Designing a nanobody against a Bradyrhizobium response regulator receiver protein

The starting design is a 115-residue nanobody (VHH) modelled against a response regulator receiver protein from Bradyrhizobium macuxiense, possibly just one domain of it.

Target: MLRGIKRLLRGHGFASELFETGAALLRHGDFQSAVCLILDVNLSDGSGIELRHRLADLGVNLPVIYITGNDNHTTRMAAVASGCIAYLTKPFTARSLIEPIERLLRTAL

Starting design: QVQLQESGGGLVQPGGSLRLSCAASGSAISDYIVGWYRQPPGKQREWVATIFIRGGTNYADSVKGRFAISRDNAKNTVYLQMNDLKPEDTAVYYCNAVDLWSDSWGQGTQVTVSS

A model of the two together, with the target as the first chain:
């Protein structure tokens, strides 16, 4: 999954850094140069939605795209309440990931 | 487990400067994301500034351009340089070190800006 997303983003001119856990993102993420976060809702070490909130508490207010393999009403409502620019269920199309990012960059310019 | 101690607070006139220190013990401060927060009288604690493990910094809009967060790994200390202080900066200032799903807080240091 992660390597496939990196190749897809590179094919559309986007650089990316990959992290397998929420802990790795917190320790090694470069939040100052990033334009958005792509978060799995179900990280191996916790909730991607909770991680989004912890980052907001630290002043990181980057746009977020959530990815989940386990969509349900409670998770979707929590993701929407956090203010994401997209909420994608696995499997998802390349367009469904790329289009929100391109839209974000068009409005930011 | 990291333990944090704030210092450097005090009474200062508007337009003055203070430098707060957040000294860490028990662990290297460079392994943590460190935030400064403040609790004004009668209000909830609010975020002020963050220094990330990779050294990037971020600031609340109300302090941007006046405050600077920095880290000295040799002294195991994070600093908050506060310039051009205003009465609304009066608060107890806390530092917080974040480690995954938990965090450690200092005891706080009082900053009072009054003419």
């Amino acid at each position: 999954m992660l390597r496939g997303i990196k190749r897809l983003l590179r094919g559309h001119g986007f650089a990316s850094e990959l992290f397998e856990t929420g802990a790795a993102l917190l320790r090694h993420g470069d939040f100052q140069s990033a334009v958005c976060l792509i978060l799995d809702v179900n990280l191996s070490d916790g909730s991607g939605i909770e991680l989004r909130h912890r980052l907001a508490d630290l002043g990181v207010n980057l746009p977020v795209i959530y990815i989940t393999g386990n969509d349900n009403h409670t998770t979707r409502m929590a993701a929407v309440a956090s203010g994401c620019i997209a909420y994608l269920t696995k499997p998802f199309t390349a367009r469904s990931l790329i289009e929100p990012i391109e839209r974000l960059l068009r409005t930011a310019l | 487990q990291v333990q944090l101690q704030e210092s450097g607070g005090g009474l200062v006139q508007p337009g003055g400067s203070l430098r707060l220190s957040c000294a860490a013990s028990g662990s290297a401060i460079s392994d943590y994301i460190v935030g400064w927060y403040r609790q004004p009288p009668g209000k909830q604690r609010e975020w002020v500034a963050t220094i990330f493990i990779r050294g990037g910094t971020n600031y609340a809009d109300s302090v941007k351009g006046r405050f600077a967060i920095s880290r000295d790994n040799a002294k195991n200390t994070v600093y908050l340089q506060m310039n051009d202080l205003k009465p609304e900066d009066t608060a107890v200032y806390y530092c917080n070190a974040v480690d995954l799903w938990s965090d450690s807080w200092g005891q706080g240091t009082q900053v009072t800006v009054s003419s």

Residues are numbered sequentially along each chain, without antibody numbering. The nanobody lies across helical stretches around target Leu26 and Leu58 and their neighbouring loops. Its CDR1 touches both leucines, CDR2 reaches from target Arg27 to Val60, and CDR3 sits by target Ala23, Asp45 and Arg54. Framework residues Tyr37 and Trp47 meet target Asp57 to Gly59.

All structures are computed, as is every verdict on whether a substitution strengthens, weakens or maintains binding. Each candidate is made from and compared with the template, the best design so far. Residues belong to the nanobody unless marked as the target's.

1. Problem: What do p.Ile53Phe and p.Arg54Ile do in CDR2? Solution: The candidate is a poorer predicted binder, with no reliable placement on the target. In the template, Ile53 rests against target Arg27, while Arg54 forms a salt bridge with target Glu17 and a hydrogen bond to the backbone of target His28. Either added bulk or lost polar contacts could be responsible.

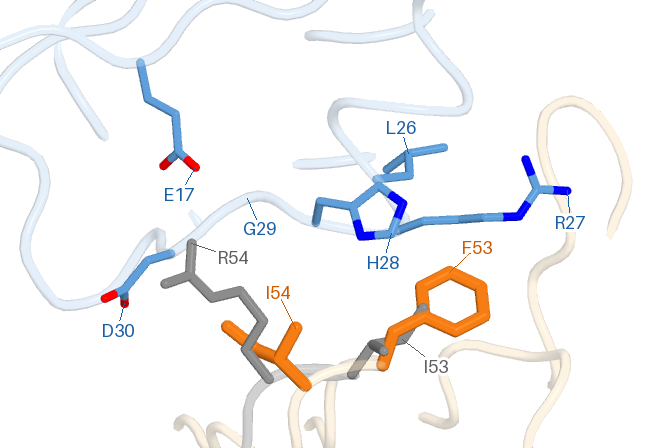
Substitutions p.Arg54Ile and p.Ile53Phe near target Glu17, Arg27 and His28, with old side chains gray, new ones orange and target residues blue. These views use one predicted model apiece and draw its polar contacts as dashes; the text follows the consensus of the predictions, so the two can differ.

2. Problem: What if p.Arg54Ile is paired with p.Thr57Ile? Solution: The prediction is about level, and the template stays. Ile54 gives up the salt bridge but lies against target His28 and Asp30. Ile57 keeps its backbone hydrogen bond to target Gln32, and Asn58 gains a bond to that residue. The salt bridge seems dispensable, which casts suspicion on Phe53 in the previous candidate.

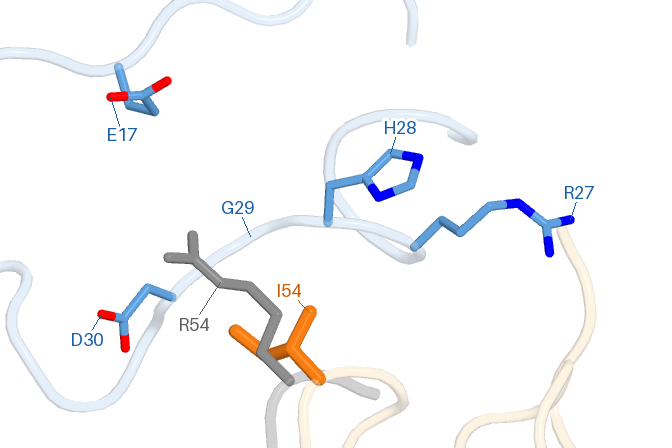
Substitution p.Arg54Ile beside target Glu17, His28 and Asp30.

3. Problem: How does p.Phe52Leu fare in CDR2? Solution: It ranks far worse, and its position on the target is uncertain. Phe52 nestles against target Phe31 and Val60. Leucine is also hydrophobic, so the ring's size and flat shape probably matter.

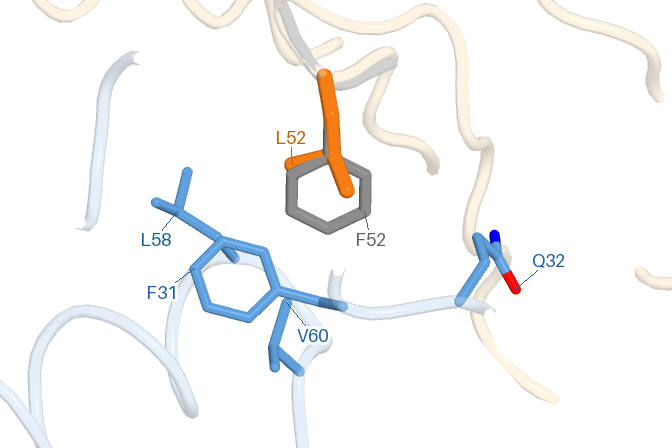
Substitution p.Phe52Leu with target Phe31 and Val60.

4. Problem: What follows from p.Trp101Asp in CDR3? Solution: The candidate comes out behind in the prediction and cannot be placed with confidence. Trp101 spreads over target Asp45, Gly46, Glu50, Leu51 and Arg54, and hydrogen-bonds to the backbone of target Asp45. Aspartate offers much less surface and may be repelled by the acidic neighbours.

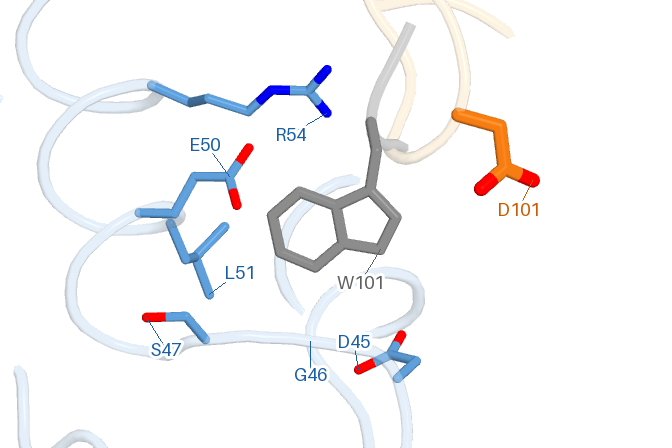
Substitution p.Trp101Asp among target Asp45, Glu50, Leu51 and Arg54.

5. Problem: Where does p.Asn58Leu in CDR2 lead? Solution: This is a better predicted binder and becomes the template. Asn58 made a hydrogen bond to the backbone of target Gly59, whereas Leu58 lies against target Gly59 and Val60. Covering this nonpolar loop is apparently worth more than that bond.

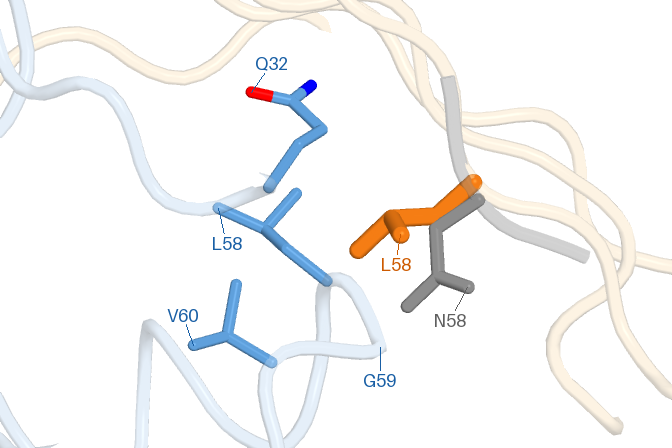
Substitution p.Asn58Leu next to target Gly59 and Val60.

6. Problem: What is the effect of p.Thr50Asn in CDR2? Solution: The candidate falls far behind in the prediction, with no dependable binding position. Thr50 both touches target Leu58 and hydrogen-bonds to its backbone. Asparagine can donate such a bond too, but probably lacks the compact, partly nonpolar shape to do both jobs.

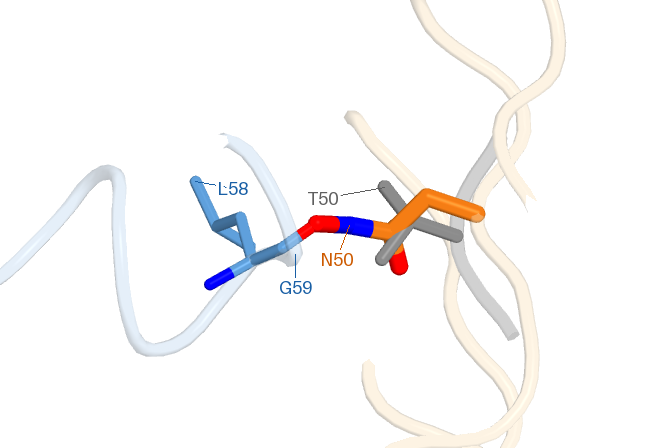
Substitution p.Thr50Asn by target Leu58 and Gly59.

7. Problem: How do p.Ile33Leu, p.Arg54His and p.Leu100Met, one in each CDR, act together? Solution: They come out ahead in the prediction, and all pass into the template. Leu33 keeps contact with target Leu26 and Leu58. His54 loses the salt bridge, stays against target His28 and hydrogen-bonds to the backbone of target Gly29. Flexible Met100 retains leucine's contacts with target Gly22, Ala23, Leu26 and Asp45, and extends to target Gly46 and Leu51. Around it, Trp101 leaves target Gly46 and Glu50 for target Ala23, Val98 meets target Arg54, and the backbone bond to that arginine passes from position 100 to Asp99. Fuller packing may explain the gain, but no substitution can be credited alone.

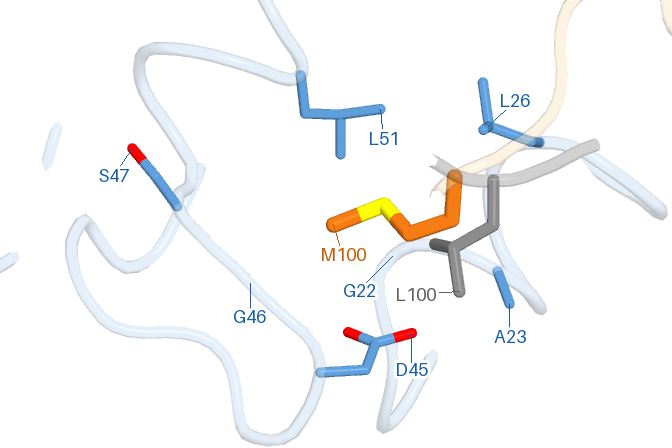
Substitution p.Leu100Met among target Ala23, Leu26, Gly46 and Leu51.

8. Problem: What does p.Gly56Ser do in CDR2? Solution: It ranks about the same and is not kept. Both residues only graze target Gln32, so a small side chain seems to matter little here, although Phe52 loses contact with target Gln32 and Leu58 with target Val60.

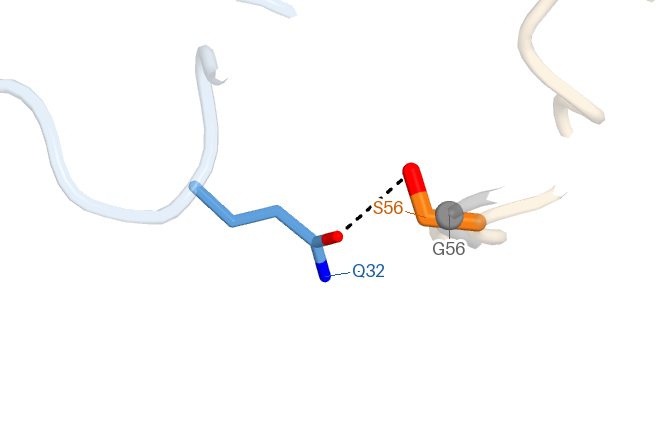
Substitution p.Gly56Ser near target Gln32.

9. Problem: What comes of p.Gly35Phe, p.Phe52Tyr and p.Ser102Ile? Solution: The result is a much poorer predicted binder, with no trustworthy placement. Gly35 in CDR1 just brushes target Leu58, perhaps leaving no room for a ring. Tyrosine adds a hydroxyl where Phe52 meets target Phe31, Gln32 and Val60, and isoleucine might disturb Ser102's backbone bond to target Arg54. These possibilities cannot be separated.

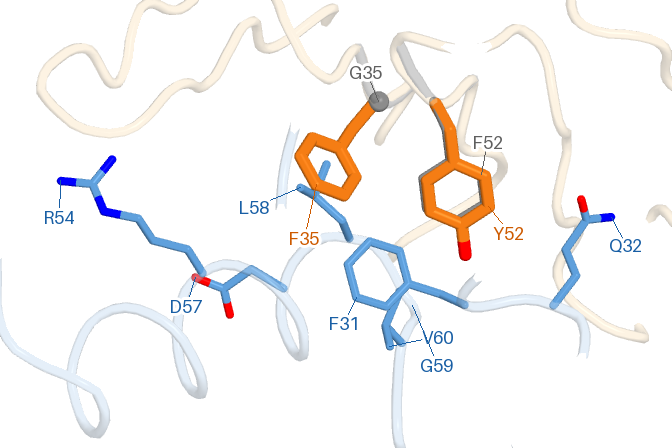
Substitutions p.Phe52Tyr and p.Gly35Phe, overlaid on the earlier design's pose, with target Phe31, Leu58 and Val60.

10. Problem: How do p.Leu33Ser, p.Gly35Lys and p.His54Gly compare? Solution: The candidate ranks far worse, and its pose is unresolved. Serine shortens the side chain spanning target Leu26 and Leu58, lysine brings bulk and charge near target Leu58, and glycine removes the ring against target His28. Any of these could contribute.

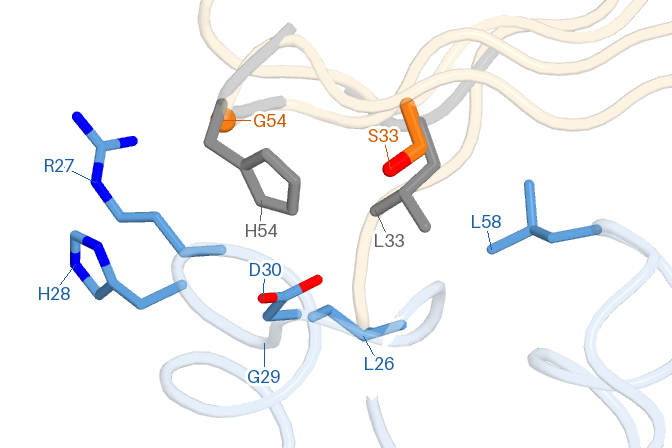
Substitutions p.Leu33Ser and p.His54Gly with target Leu26, His28 and Leu58.

11. Problem: What happens with p.Ile53Asp and p.Met100Ser? Solution: The pair comes out well behind in the prediction, a large drop. Asp53 turns contact with target Arg27 into a salt bridge, but Asp31 loses its own bridge to that arginine. Ser100 only skims the surface methionine covered, and Leu33 loses target Leu58. Lost hydrophobic packing plausibly outweighs the new polar contacts, including a bond from Trp101 to target Asp45.

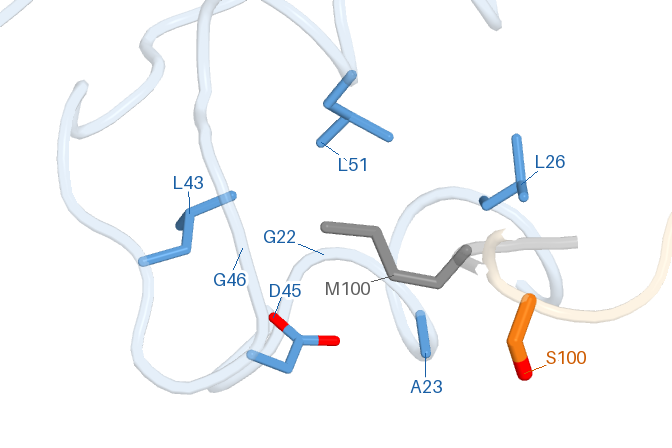
Substitution p.Met100Ser with target Ala23, Leu26, Asp45 and Leu51.

12. Problem: What do p.Leu33Val, p.Phe52Ser and p.Trp101Tyr yield? Solution: This candidate is a far poorer predicted binder, and its placement is doubtful. Side chains shrink opposite target Leu26 and Leu58, target Phe31 and Val60, and target Ala23, respectively. Losing the ring at 52 is a likely cause, given candidate 3, though the others may add to it.

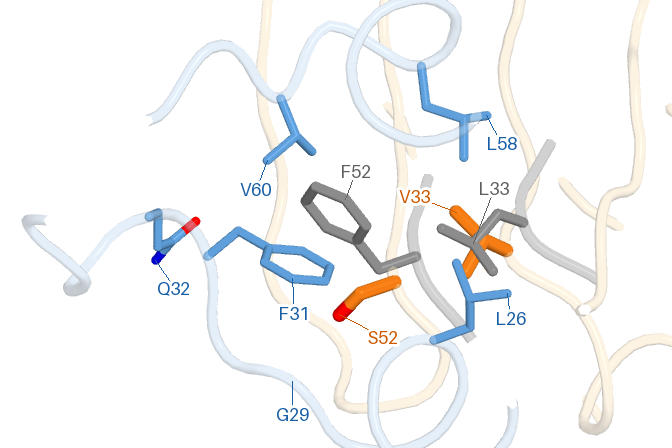
Substitutions p.Leu33Val and p.Phe52Ser with target Leu26, Phe31, Leu58 and Val60.

13. Problem: How does CDR3 respond to p.Val98Tyr and p.Trp101Arg? Solution: The prediction is essentially unchanged, so the template stands. Tyr98 keeps contact with target Arg54 and exchanges target Leu58 for target Leu26 and Leu51. Arg101 makes no lasting contact. Target Arg54 loses its bonds to Asp99 and Ser102 but pairs with Asn96 and Asp103. Tryptophan thus seems replaceable here, perhaps because Met100 and Tyr98 cover part of its original site.

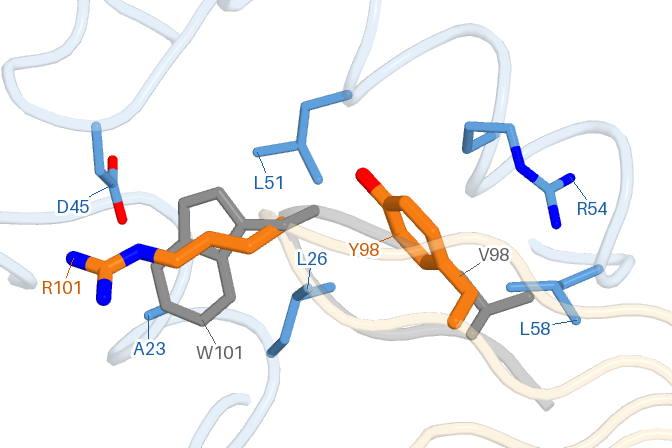
Substitutions p.Val98Tyr and p.Trp101Arg with target Ala23, Leu26, Leu51 and Arg54.

14. Problem: What results from p.Gly56Lys, p.Leu58Ser and p.Asp99Thr? Solution: Together they rank far worse. Lys56 gains a salt bridge with target Asp30 and contact with target Gln32, and Thr99 preserves the backbone bond to target Arg54. However, Ser58 no longer covers target Gly59 and Val60, and Trp47 loses its bond to the backbone of target Leu58. Uncovering that loop is the likeliest cost, in line with candidate 5.

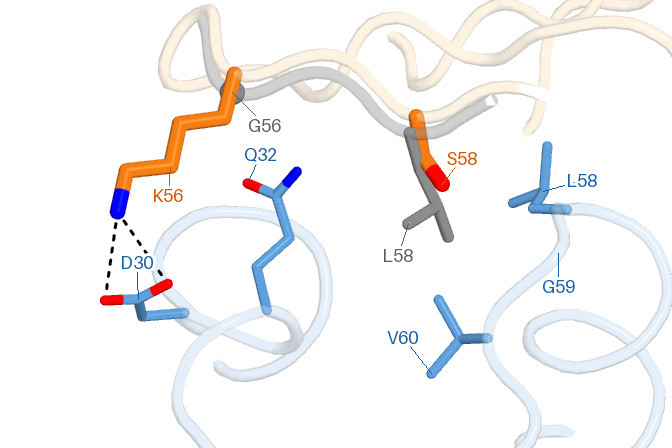
Substitutions p.Leu58Ser and p.Gly56Lys with target Asp30, Gln32, Gly59 and Val60.

15. Problem: How do p.Thr50Phe and p.Asn96Leu fare? Solution: The prediction puts them far behind and settles on no clear pose. Asn96 in CDR3 has no regular target contact, whereas phenylalanine removes Thr50's hydroxyl and may crowd target Leu58. Candidate 6 also points to position 50, although Leu96 is not cleared.

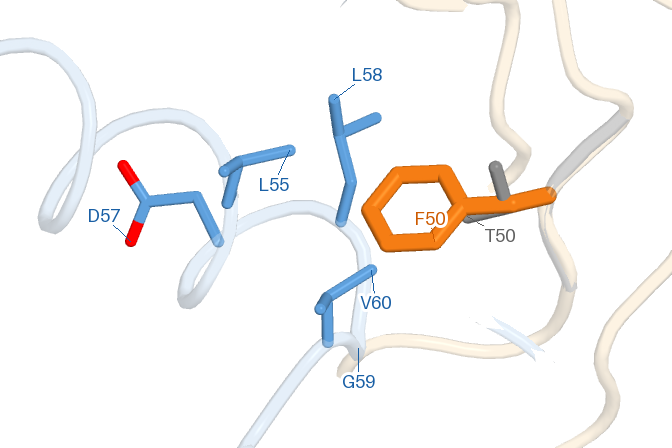
Substitution p.Thr50Phe, overlaid on the earlier design's pose, with target Asp57, Leu58 and Gly59.

16. Problem: What about p.Gly35Phe with p.Ile53Arg? Solution: The candidate is a much poorer predicted binder and cannot be reliably positioned. Phe35 may crowd target Leu58, while Arg53 puts a positive charge where isoleucine touched target Arg27. Neither is tested alone.

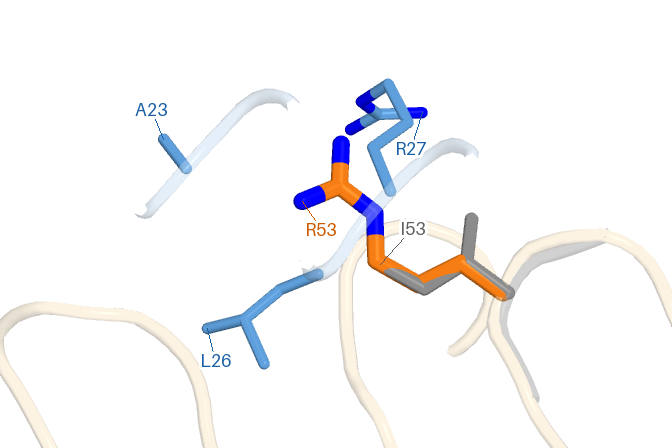
Substitution p.Ile53Arg, overlaid on the earlier design's pose, with target Ala23, Leu26 and Arg27.

17. Problem: What do p.Asp99Asn and p.Asp103Ser do in CDR3? Solution: The candidate ranks better, and both are carried forward. Asn99 keeps the backbone bond to target Arg54, and Ser103, like the aspartate, only brushes that residue. Two negative charges are gone, but the contacts do not explain the gain.

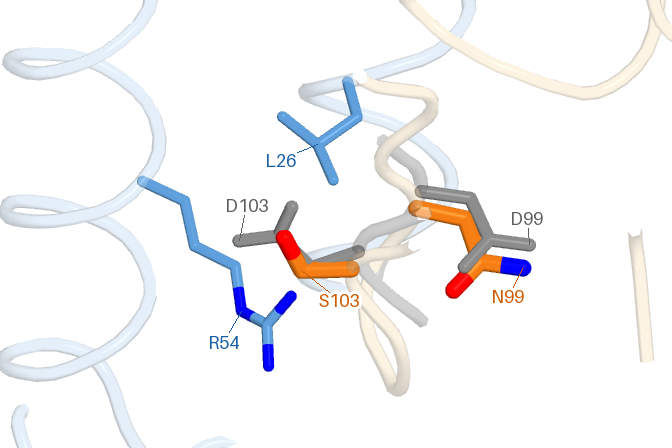
Substitutions p.Asp99Asn and p.Asp103Ser near target Leu26 and Arg54.

Candidate 17 is the best design overall, a far better predicted binder than the start, with a confidently modelled interface. It carries p.Ile33Leu, p.Arg54His, p.Asn58Leu, p.Asp99Asn, p.Leu100Met and p.Asp103Ser.

Final design: QVQLQESGGGLVQPGGSLRLSCAASGSAISDYLVGWYRQPPGKQREWVATIFIHGGTLYADSVKGRFAISRDNAKNTVYLQMNDLKPEDTAVYYCNAVNMWSSSWGQGTQVTVSS

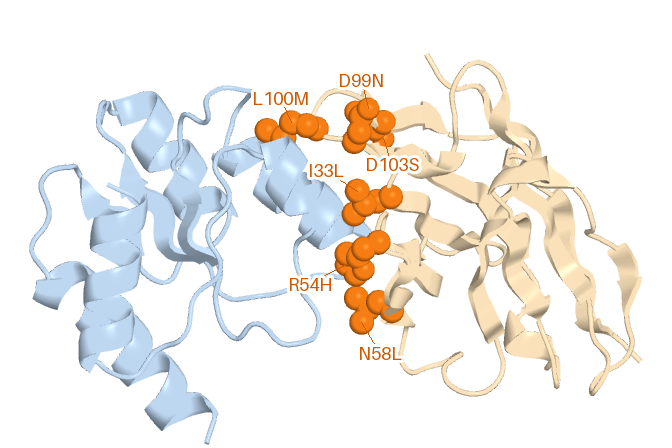
The whole final complex, with the target pale blue, the nanobody pale orange and side chains that differ from the start as orange spheres.

For this target, the predictions favor well-fitted hydrophobic packing edged with hydrogen bonds to the backbone. The clearest preferences, from single substitutions, are for Phe52 against target Phe31 and Val60, compact Thr50 at target Leu58, and Leu58 over target Gly59 and Val60. Combined substitutions suggest leucine at 33 between target Leu26 and Leu58, a long nonpolar side chain at 100 reaching target Leu51, isoleucine at 53, and neutral polar residues at 99 and 103. Framework Tyr37 and Trp47 hold target Asp57 to Gly59, while the CDR3 backbone holds target Arg54. Positions 54, 56 and 57 appear more tolerant, as does 101 in some settings.

The predictions argue against shrinking the main hydrophobic side chains, replacing Thr50 or putting aspartate at 101. Bulk at 35 also looks risky, though it never appears alone. New salt bridges do not rescue the candidates that lose hydrophobic packing.